The target was a protein from the Haloarculaceae annotated as a beta-lactamase, or possibly one domain of it. Its binding site comprised one face of a helix, the adjacent strands and nearby loops. All structures and outcomes described here were predicted computationally, and none was tested by experiment.

Target sequence: MTLATVATDWEHDRRGVPADEVDDVPDDATTWACLGRTNENDVPTAITIYNANGDGGYVTVAVDNDLEGVEEYNNIGAAAVGAMDLMDEYGASE

Starting minibinder, 64 residues: MLTIKMPLAPGLDAYFIKEDGRYFLVAYFDGEEILPAKEVDADNSDYVQSLIEEAIEIYEELLQ

Computed backbone of the complex, before any changes:
Amino acid sequence: MTLATVATDWEHDRRGVPADEVDDVPDDATTWACLGRTNENDVPTAITIYNANGDGGYVTVAVDNDLEGVEEYNNIGAAAVGAMDLMDEYGASE
Amino acid sequence: MLTIKMPLAPGLDAYFIKEDGRYFLVAYFDGEEILPAKEVDADNSDYVQSLIEEAIEIYEELLQ
Repeated sequence: MTLATVATDWEHDRRGVPADEVDDVPDDATTWACLGRTNENDVPTAITIYNANGDGGYVTVAVDNDLEGVEEYNNIGAAAVGAMDLMDEYGASE
Repeated sequence: MLTIKMPLAPGLDAYFIKEDGRYFLVAYFDGEEILPAKEVDADNSDYVQSLIEEAIEIYEELLQ
């Protein structure tokens, strides 16, 4: 039985920050997903997954339009799992 | 339930799903399931990558 206990307020965003605008992400990386939510105080959080091909995957977290962190992963699959953990962390800790 | 859609190639989409603390990966080509849902471990990125590579191999065989 599927339970939707998190993520109902995360939306797949139609925009994302291009990789060449993020210092710690390779300039030629491709944005694969951007997920966004807004908390009760209208503070947005965006989690972006970049595919850097041979350089692995990168996940960024921006809160209130400020980059809080960049996580590097060995591959895009690991990046996707990491992004899901961040979605739980930023969704649950509000 | 969390779901992330990741386009791996033209027409090939991988879906990563987190449900009740369990992670799953499934892949579709043009809406048809080509990699059945497989439970994955968040700490075993090599297995996750191997599933992605398997989905790509199946996809490439279908294009031939």

The binder's first strand laid Leu2, Ile4 and Met6 against a largely hydrophobic target surface that included Trp32, Leu35, Ile49, Met84 and Met87. Phe16 and Lys18, on its second strand, met the target helix, while Ser45, Val48 and Gln49 of its own helix sat near target residues 75 to 78. Each mutant was compared with the parent sequence, the best design up to that point.

Carrying K5E, the binder was predicted to be unchanged in binding. Lys5, on the first strand, had only grazed the target, whereas glutamate rested against target His12 and made a backbone hydrogen bond with it. Binder Phe16 meanwhile lost contact with target Gly77, and the charge reversal was not kept.

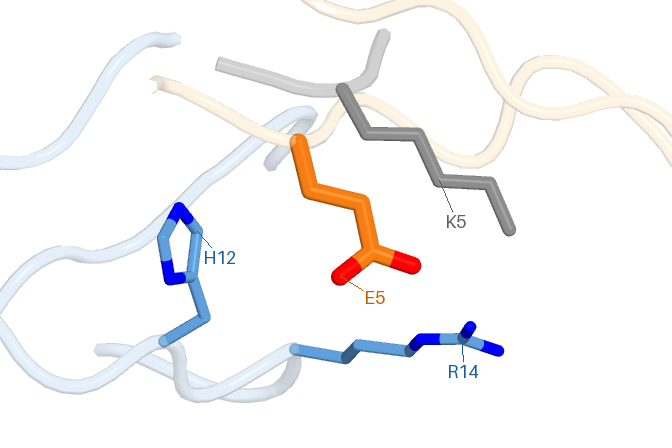
K5E, with the old side chain in gray, the new one in orange, and target His12 and Arg14 in blue. These views use one predicted model apiece and draw its polar contacts as dashes; some don't hold up in repeat predictions, and the text doesn't count them.

For predicted binding, I4V with Q49H was inconsequential. Valine, one carbon smaller than isoleucine, still reached target Leu35 and Met84 but no longer Ile49 or Met87, and histidine gave up the contact with target Asn75. A new backbone hydrogen bond between binder Lys5 and target His12 may have offset these losses. Neither mutation was retained.

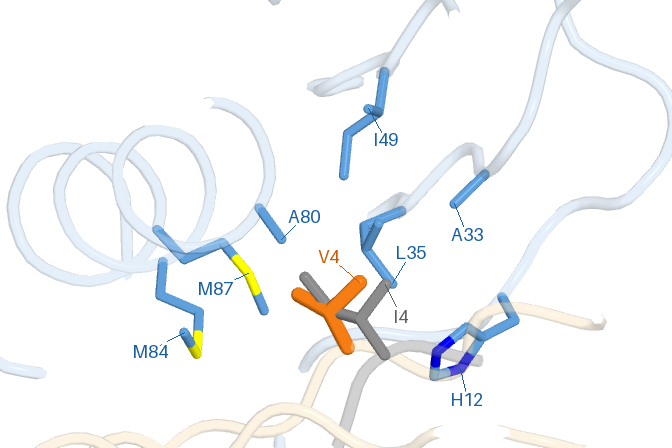
I4V among target Leu35, Ile49, Met84 and Met87.

When given L2Q and M6F, the binder was expected to bind about as strongly as before. Gln2 exchanged leucine's packing on target Met84, Met87 and Asp88 for a hydrogen bond to Asp88, while the larger Phe6 touched target Trp32, Ala33, Ile49 and Ala80. Gains and losses along the strand may have balanced, and the parent sequence stood.

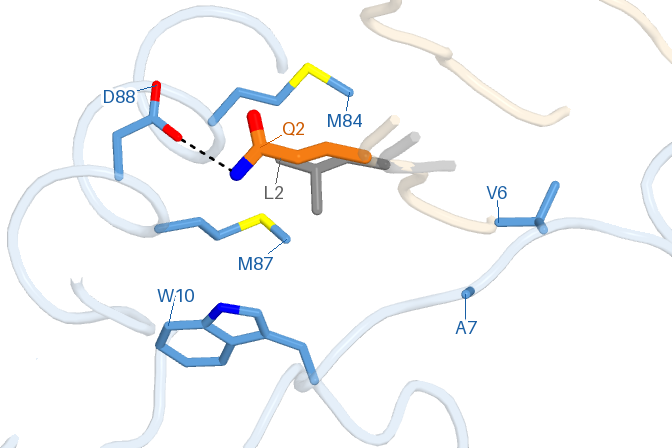
L2Q beside target Met84, Met87 and Asp88.

With E19S, the binder matched the parent sequence in modelled binding. Glu19, on the second strand, had merely brushed target Met1, and serine made no lasting contact, so there was apparently little to lose. The mutation was set aside.

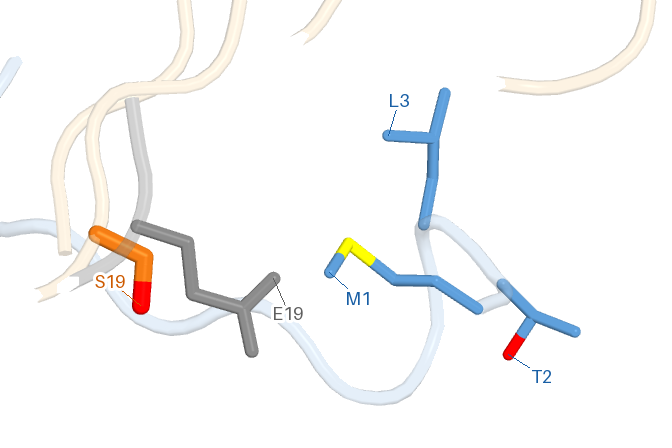
E19S near target Met1, Thr2 and Leu3.

D20N was likewise of no consequence for computed binding and was not kept. Neither aspartate nor its neutral amide counterpart engaged the target steadily from this loop position.

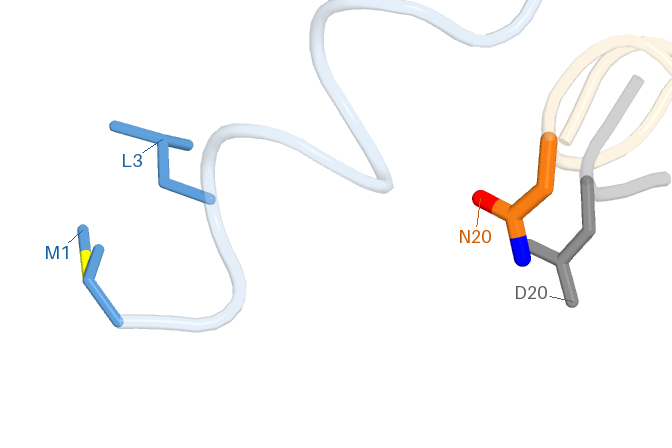
D20N near target Met1 and Leu3.

Mutated by E19V, the binder was predicted to hold the target about as tightly. Valine generally suits a strand, but it found no stable hydrophobic partner to replace glutamate's marginal contact with target Met1. Glu19 remained.

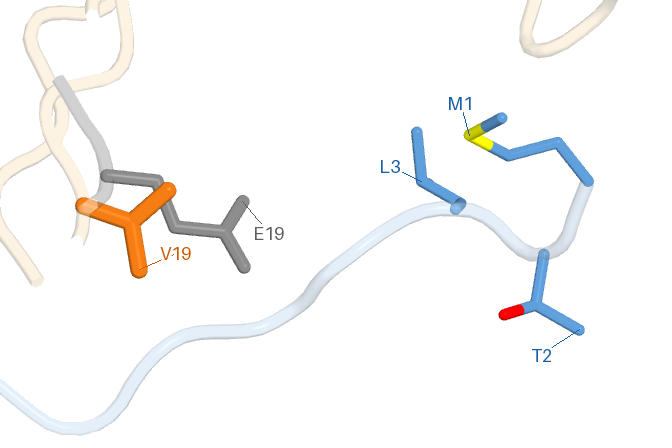
E19V near target Met1, Thr2 and Leu3.

The E19Q mutant was also unchanged in predicted binding and was dropped. Glutamine preserved glutamate's length without its charge and made no persistent target contact. Together, the substitutions suggested that position 19 contributed little to the interface.

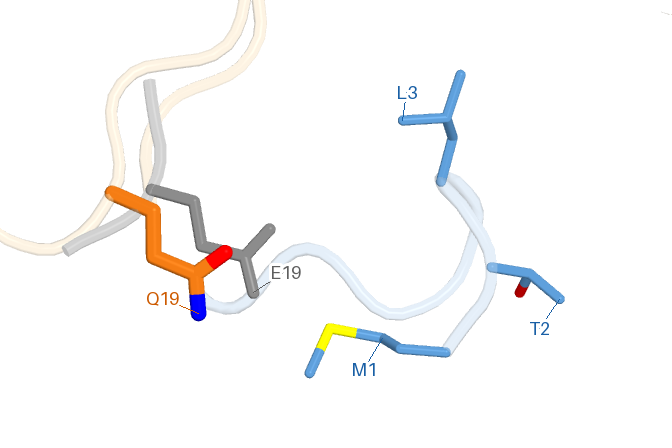
E19Q alongside target Met1, Thr2 and Leu3.

For modelled binding, F16H with K18Q was harmful, and the pair was rejected. Phe16 had covered Gly77, Ala80 and Met84 of the target helix, and Lys18 had formed salt bridges with target Asp85 and Asp88. The mutant could not be placed reliably. A more polar ring and the loss of a positive charge were both plausible causes, but their effects could not be separated.

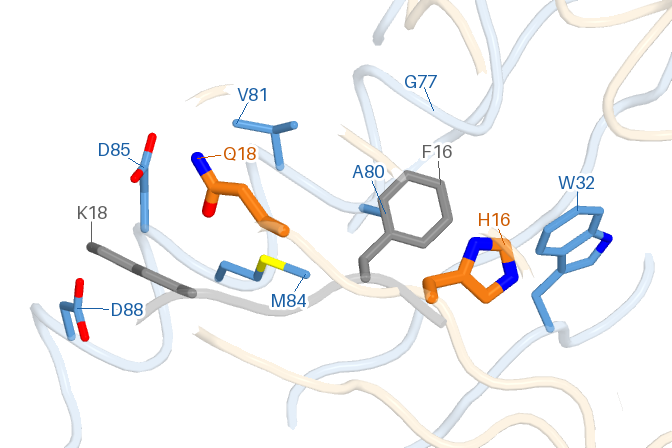
F16H and K18Q with target Gly77, Ala80, Met84, Asp85 and Asp88.

With M1I and A42V introduced, the binder was expected to bind with much the same strength. Its first residue switched from target Thr2 to Val6, and Val42, in a loop, settled against target Val81, which alanine had scarcely reached. These contacts brought no evident benefit, and neither mutation was adopted.

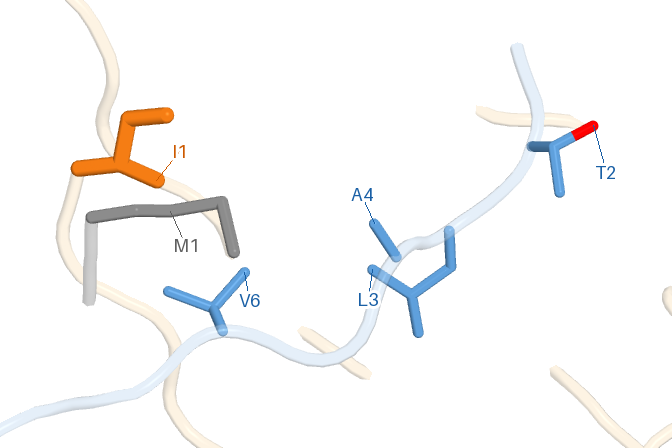
M1I near target Thr2, Leu3, Ala4 and Val6.

Carrying I4T, the binder was impaired in predicted binding, and Ile4 was retained. Isoleucine had nestled among target Leu35, Ile49, Met84 and Met87, whereas the mutant had no dependable bound arrangement. Because the similarly sized valine had been tolerated alongside Q49H, the likely problem was burial of threonine's hydroxyl among nonpolar side chains.

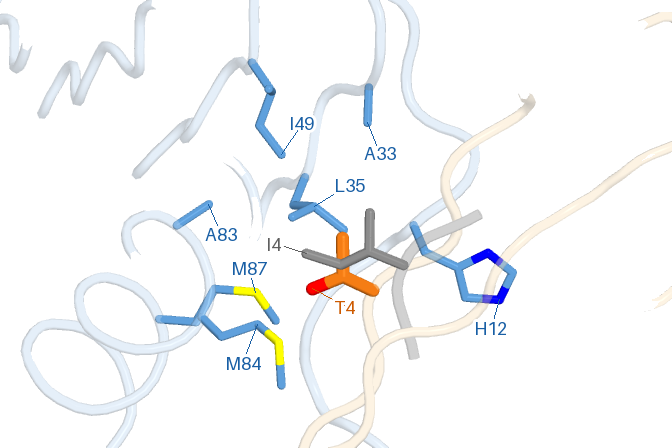
I4T among target Leu35, Ile49, Met84 and Met87.

L2E with M6Y was detrimental to computed binding and was discarded. Leu2 had lain against target Met84, Met87 and Asp88, and Met6 against Trp32 and Ile76, but the mutant's position was too uncertain to assign contacts. Compared with the tolerated Gln2 and Phe6, it added a negative charge that could repel target Asp88 and a hydroxyl that could be costly to bury. Either might have been responsible.

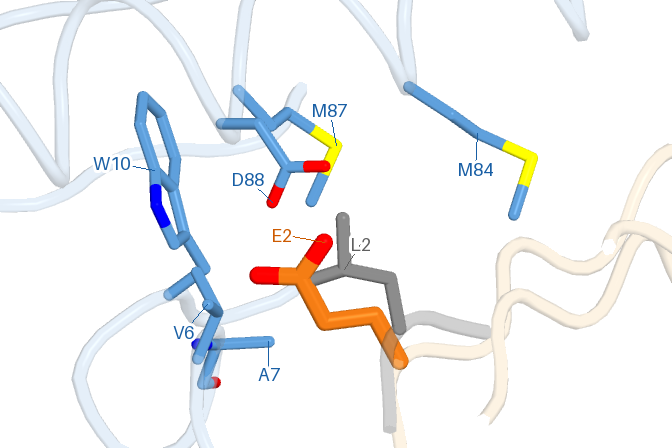
L2E, overlaid on the parent's pose, with target Met84, Met87 and Asp88.

When altered by D20E and Q49I, the binder was predicted to bind about equally well. Loop residue 20 still had no steady partner, and isoleucine leaned on target Asn75 as glutamine had. Binder Leu2 lost touch with target Met84, and the pair was not carried forward.

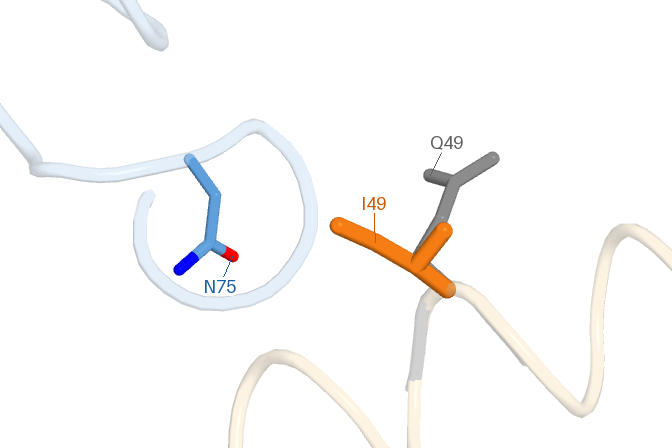
Q49I beside target Asn75, with the parent overlaid on the mutant's pose.

Bearing S45P, the binder was improved in predicted binding and became the parent sequence. Proline contacted target Ala78 as serine had, while binder Phe16 traded target Gly77 for Val81 and binder Met6 left target Ile76. These exchanges did not clearly explain the gain. Proline restricts the backbone and may have steadied this part of the binder's helix.

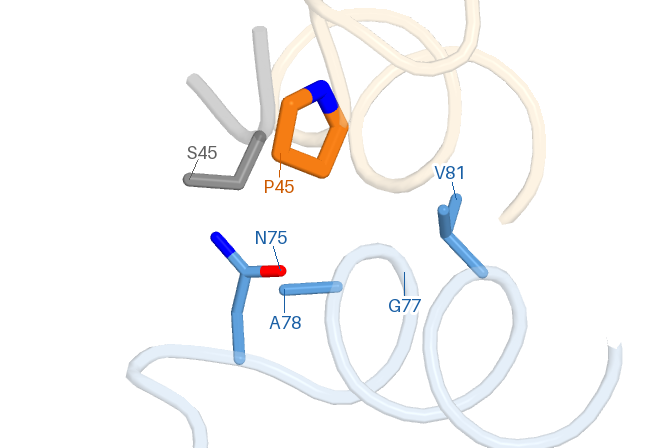
S45P with target Asn75, Gly77, Ala78 and Val81.

For expected binding, L2G with Q49M was unfavorable, and neither was kept. Lacking a side chain, Gly2 surrendered nearly all of leucine's packing. In this parent, Gln49 hydrogen-bonded to the backbone of target Ile76 and Gly77; methionine touched Asn75 and Ile76 without those bonds. Either loss could have outweighed the new contacts that appeared near the target's N-terminus.

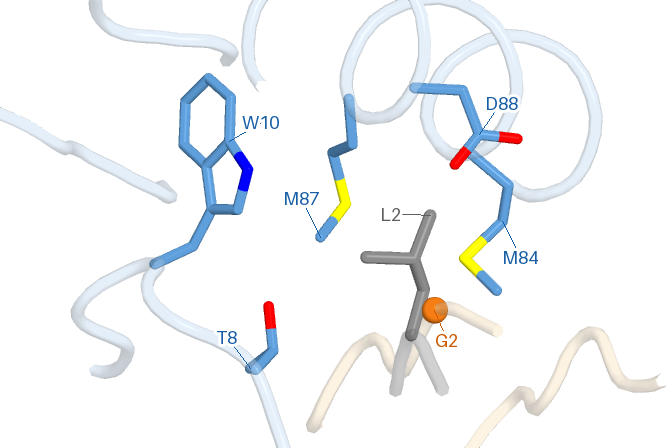
L2G beside target Trp10, Met84, Met87 and Asp88.

Once P7R and Q49N were introduced, the binder was predicted to bind far more strongly, and both entered the parent sequence. Pro7, in the loop after the first strand, had only skimmed target Trp32, whereas Arg7 formed a main-chain hydrogen bond with its backbone, possibly because arginine has the amide hydrogen that proline lacks. The shorter Asn49 preserved glutamine's contacts with target Asn75, Ile76 and Gly77. Binder Lys5 also gained a salt bridge to target Asp13, and binder Met6 reached target Ala80. Neither mutation could be credited alone.

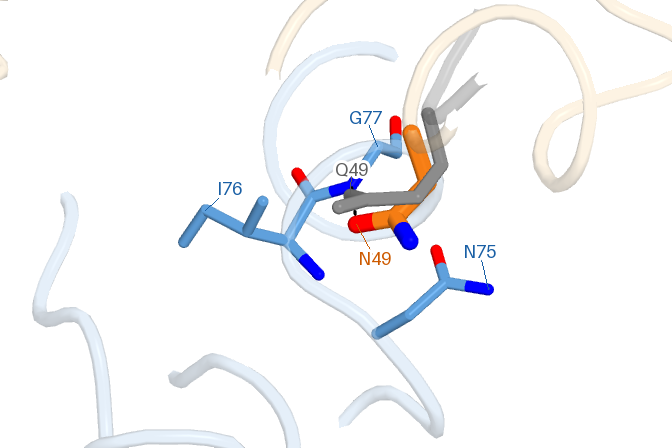
Q49N with target Asn75, Ile76 and Gly77.

Carrying R7N, the binder was level with its parent in modelled binding, so Arg7 stayed. Asparagine maintained the backbone hydrogen bond to target Trp32, suggesting that the main chain mattered more here than arginine's charge or length.

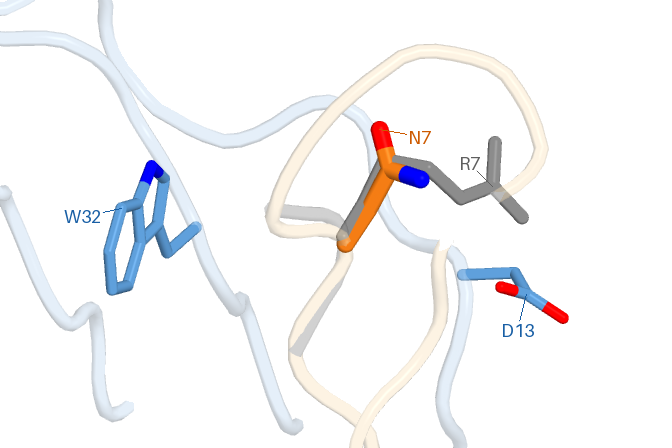
R7N near target Asp13 and Trp32.

For predicted binding, M1S with L8P was beneficial, and both were carried forward. Neither Met1 nor Ser1 held a steady target contact in this background. Pro8 lay against target Trp32 as leucine had, and binder Met6 gained contact with target Ile49. Proline may have stiffened the loop in a suitable shape, although it was not tested without M1S.

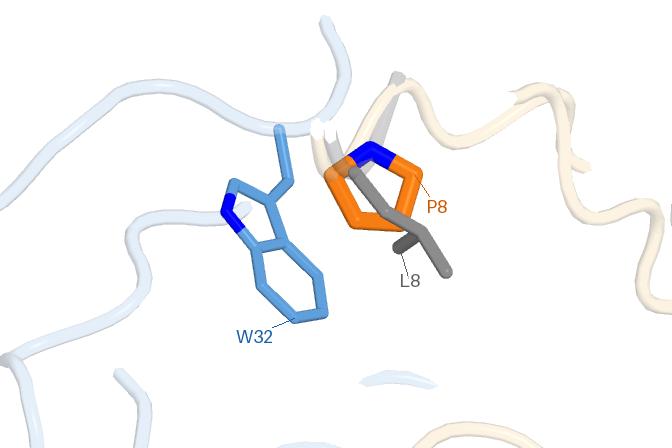
L8P beside target Trp32.

Given R7I and P8K, the binder was expected to bind far less strongly, and the mutant was rejected. Lys8 still touched target Trp32, but Ile7 lacked the backbone hydrogen bond to it. Binder Lys5 lost its salt bridge to target Asp13, and binder Met6 its contact with target Ile49. A beta-branched residue, removal of the proline, or both may have reshaped the loop and disturbed the adjoining strand.

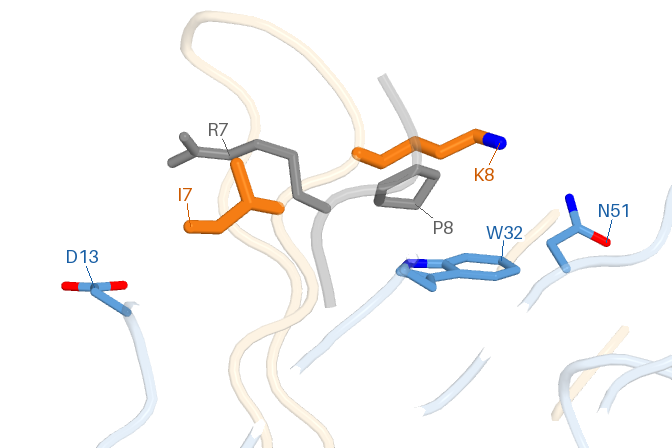
R7I and P8K with target Asp13, Trp32 and Asn51.

The best design overall thus combined M1S, P7R, L8P, S45P and Q49N. Its interface was modelled with confidence, and it was predicted to bind far better than the starting design.

Final sequence: SLTIKMRPAPGLDAYFIKEDGRYFLVAYFDGEEILPAKEVDADNPDYVNSLIEEAIEIYEELLQ

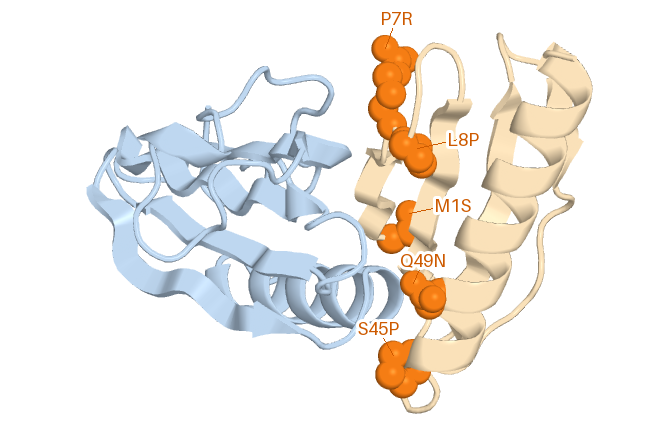
The final complex, with the target in pale blue, the binder in pale orange, and side chains differing from the start as orange spheres.

Taken together, the predictions favored a hydrophobic binder face, with Ile4 among target Leu35, Ile49, Met84 and Met87, flanked by Leu2 and Met6, and with Phe16 on the target helix. Lys5 and Lys18 supplied positive charges for target Asp13 and Asp88. Near target Trp32, the preferred loop had a residue at position 7 that kept the backbone hydrogen bond, as arginine and asparagine did, and proline at position 8. In the binder's helix, the predictions favored Pro45 against target Ala78 and an amide side chain at position 49 bonding to the backbone of target Ile76 and Gly77. Positions 19 and 20 appeared permissive. The predictions argued against a polar residue at position 4 and, on evidence from paired mutations only, against Gly2 with Met49, Glu2 with Tyr6, His16 with Gln18, and especially Ile7 with Lys8.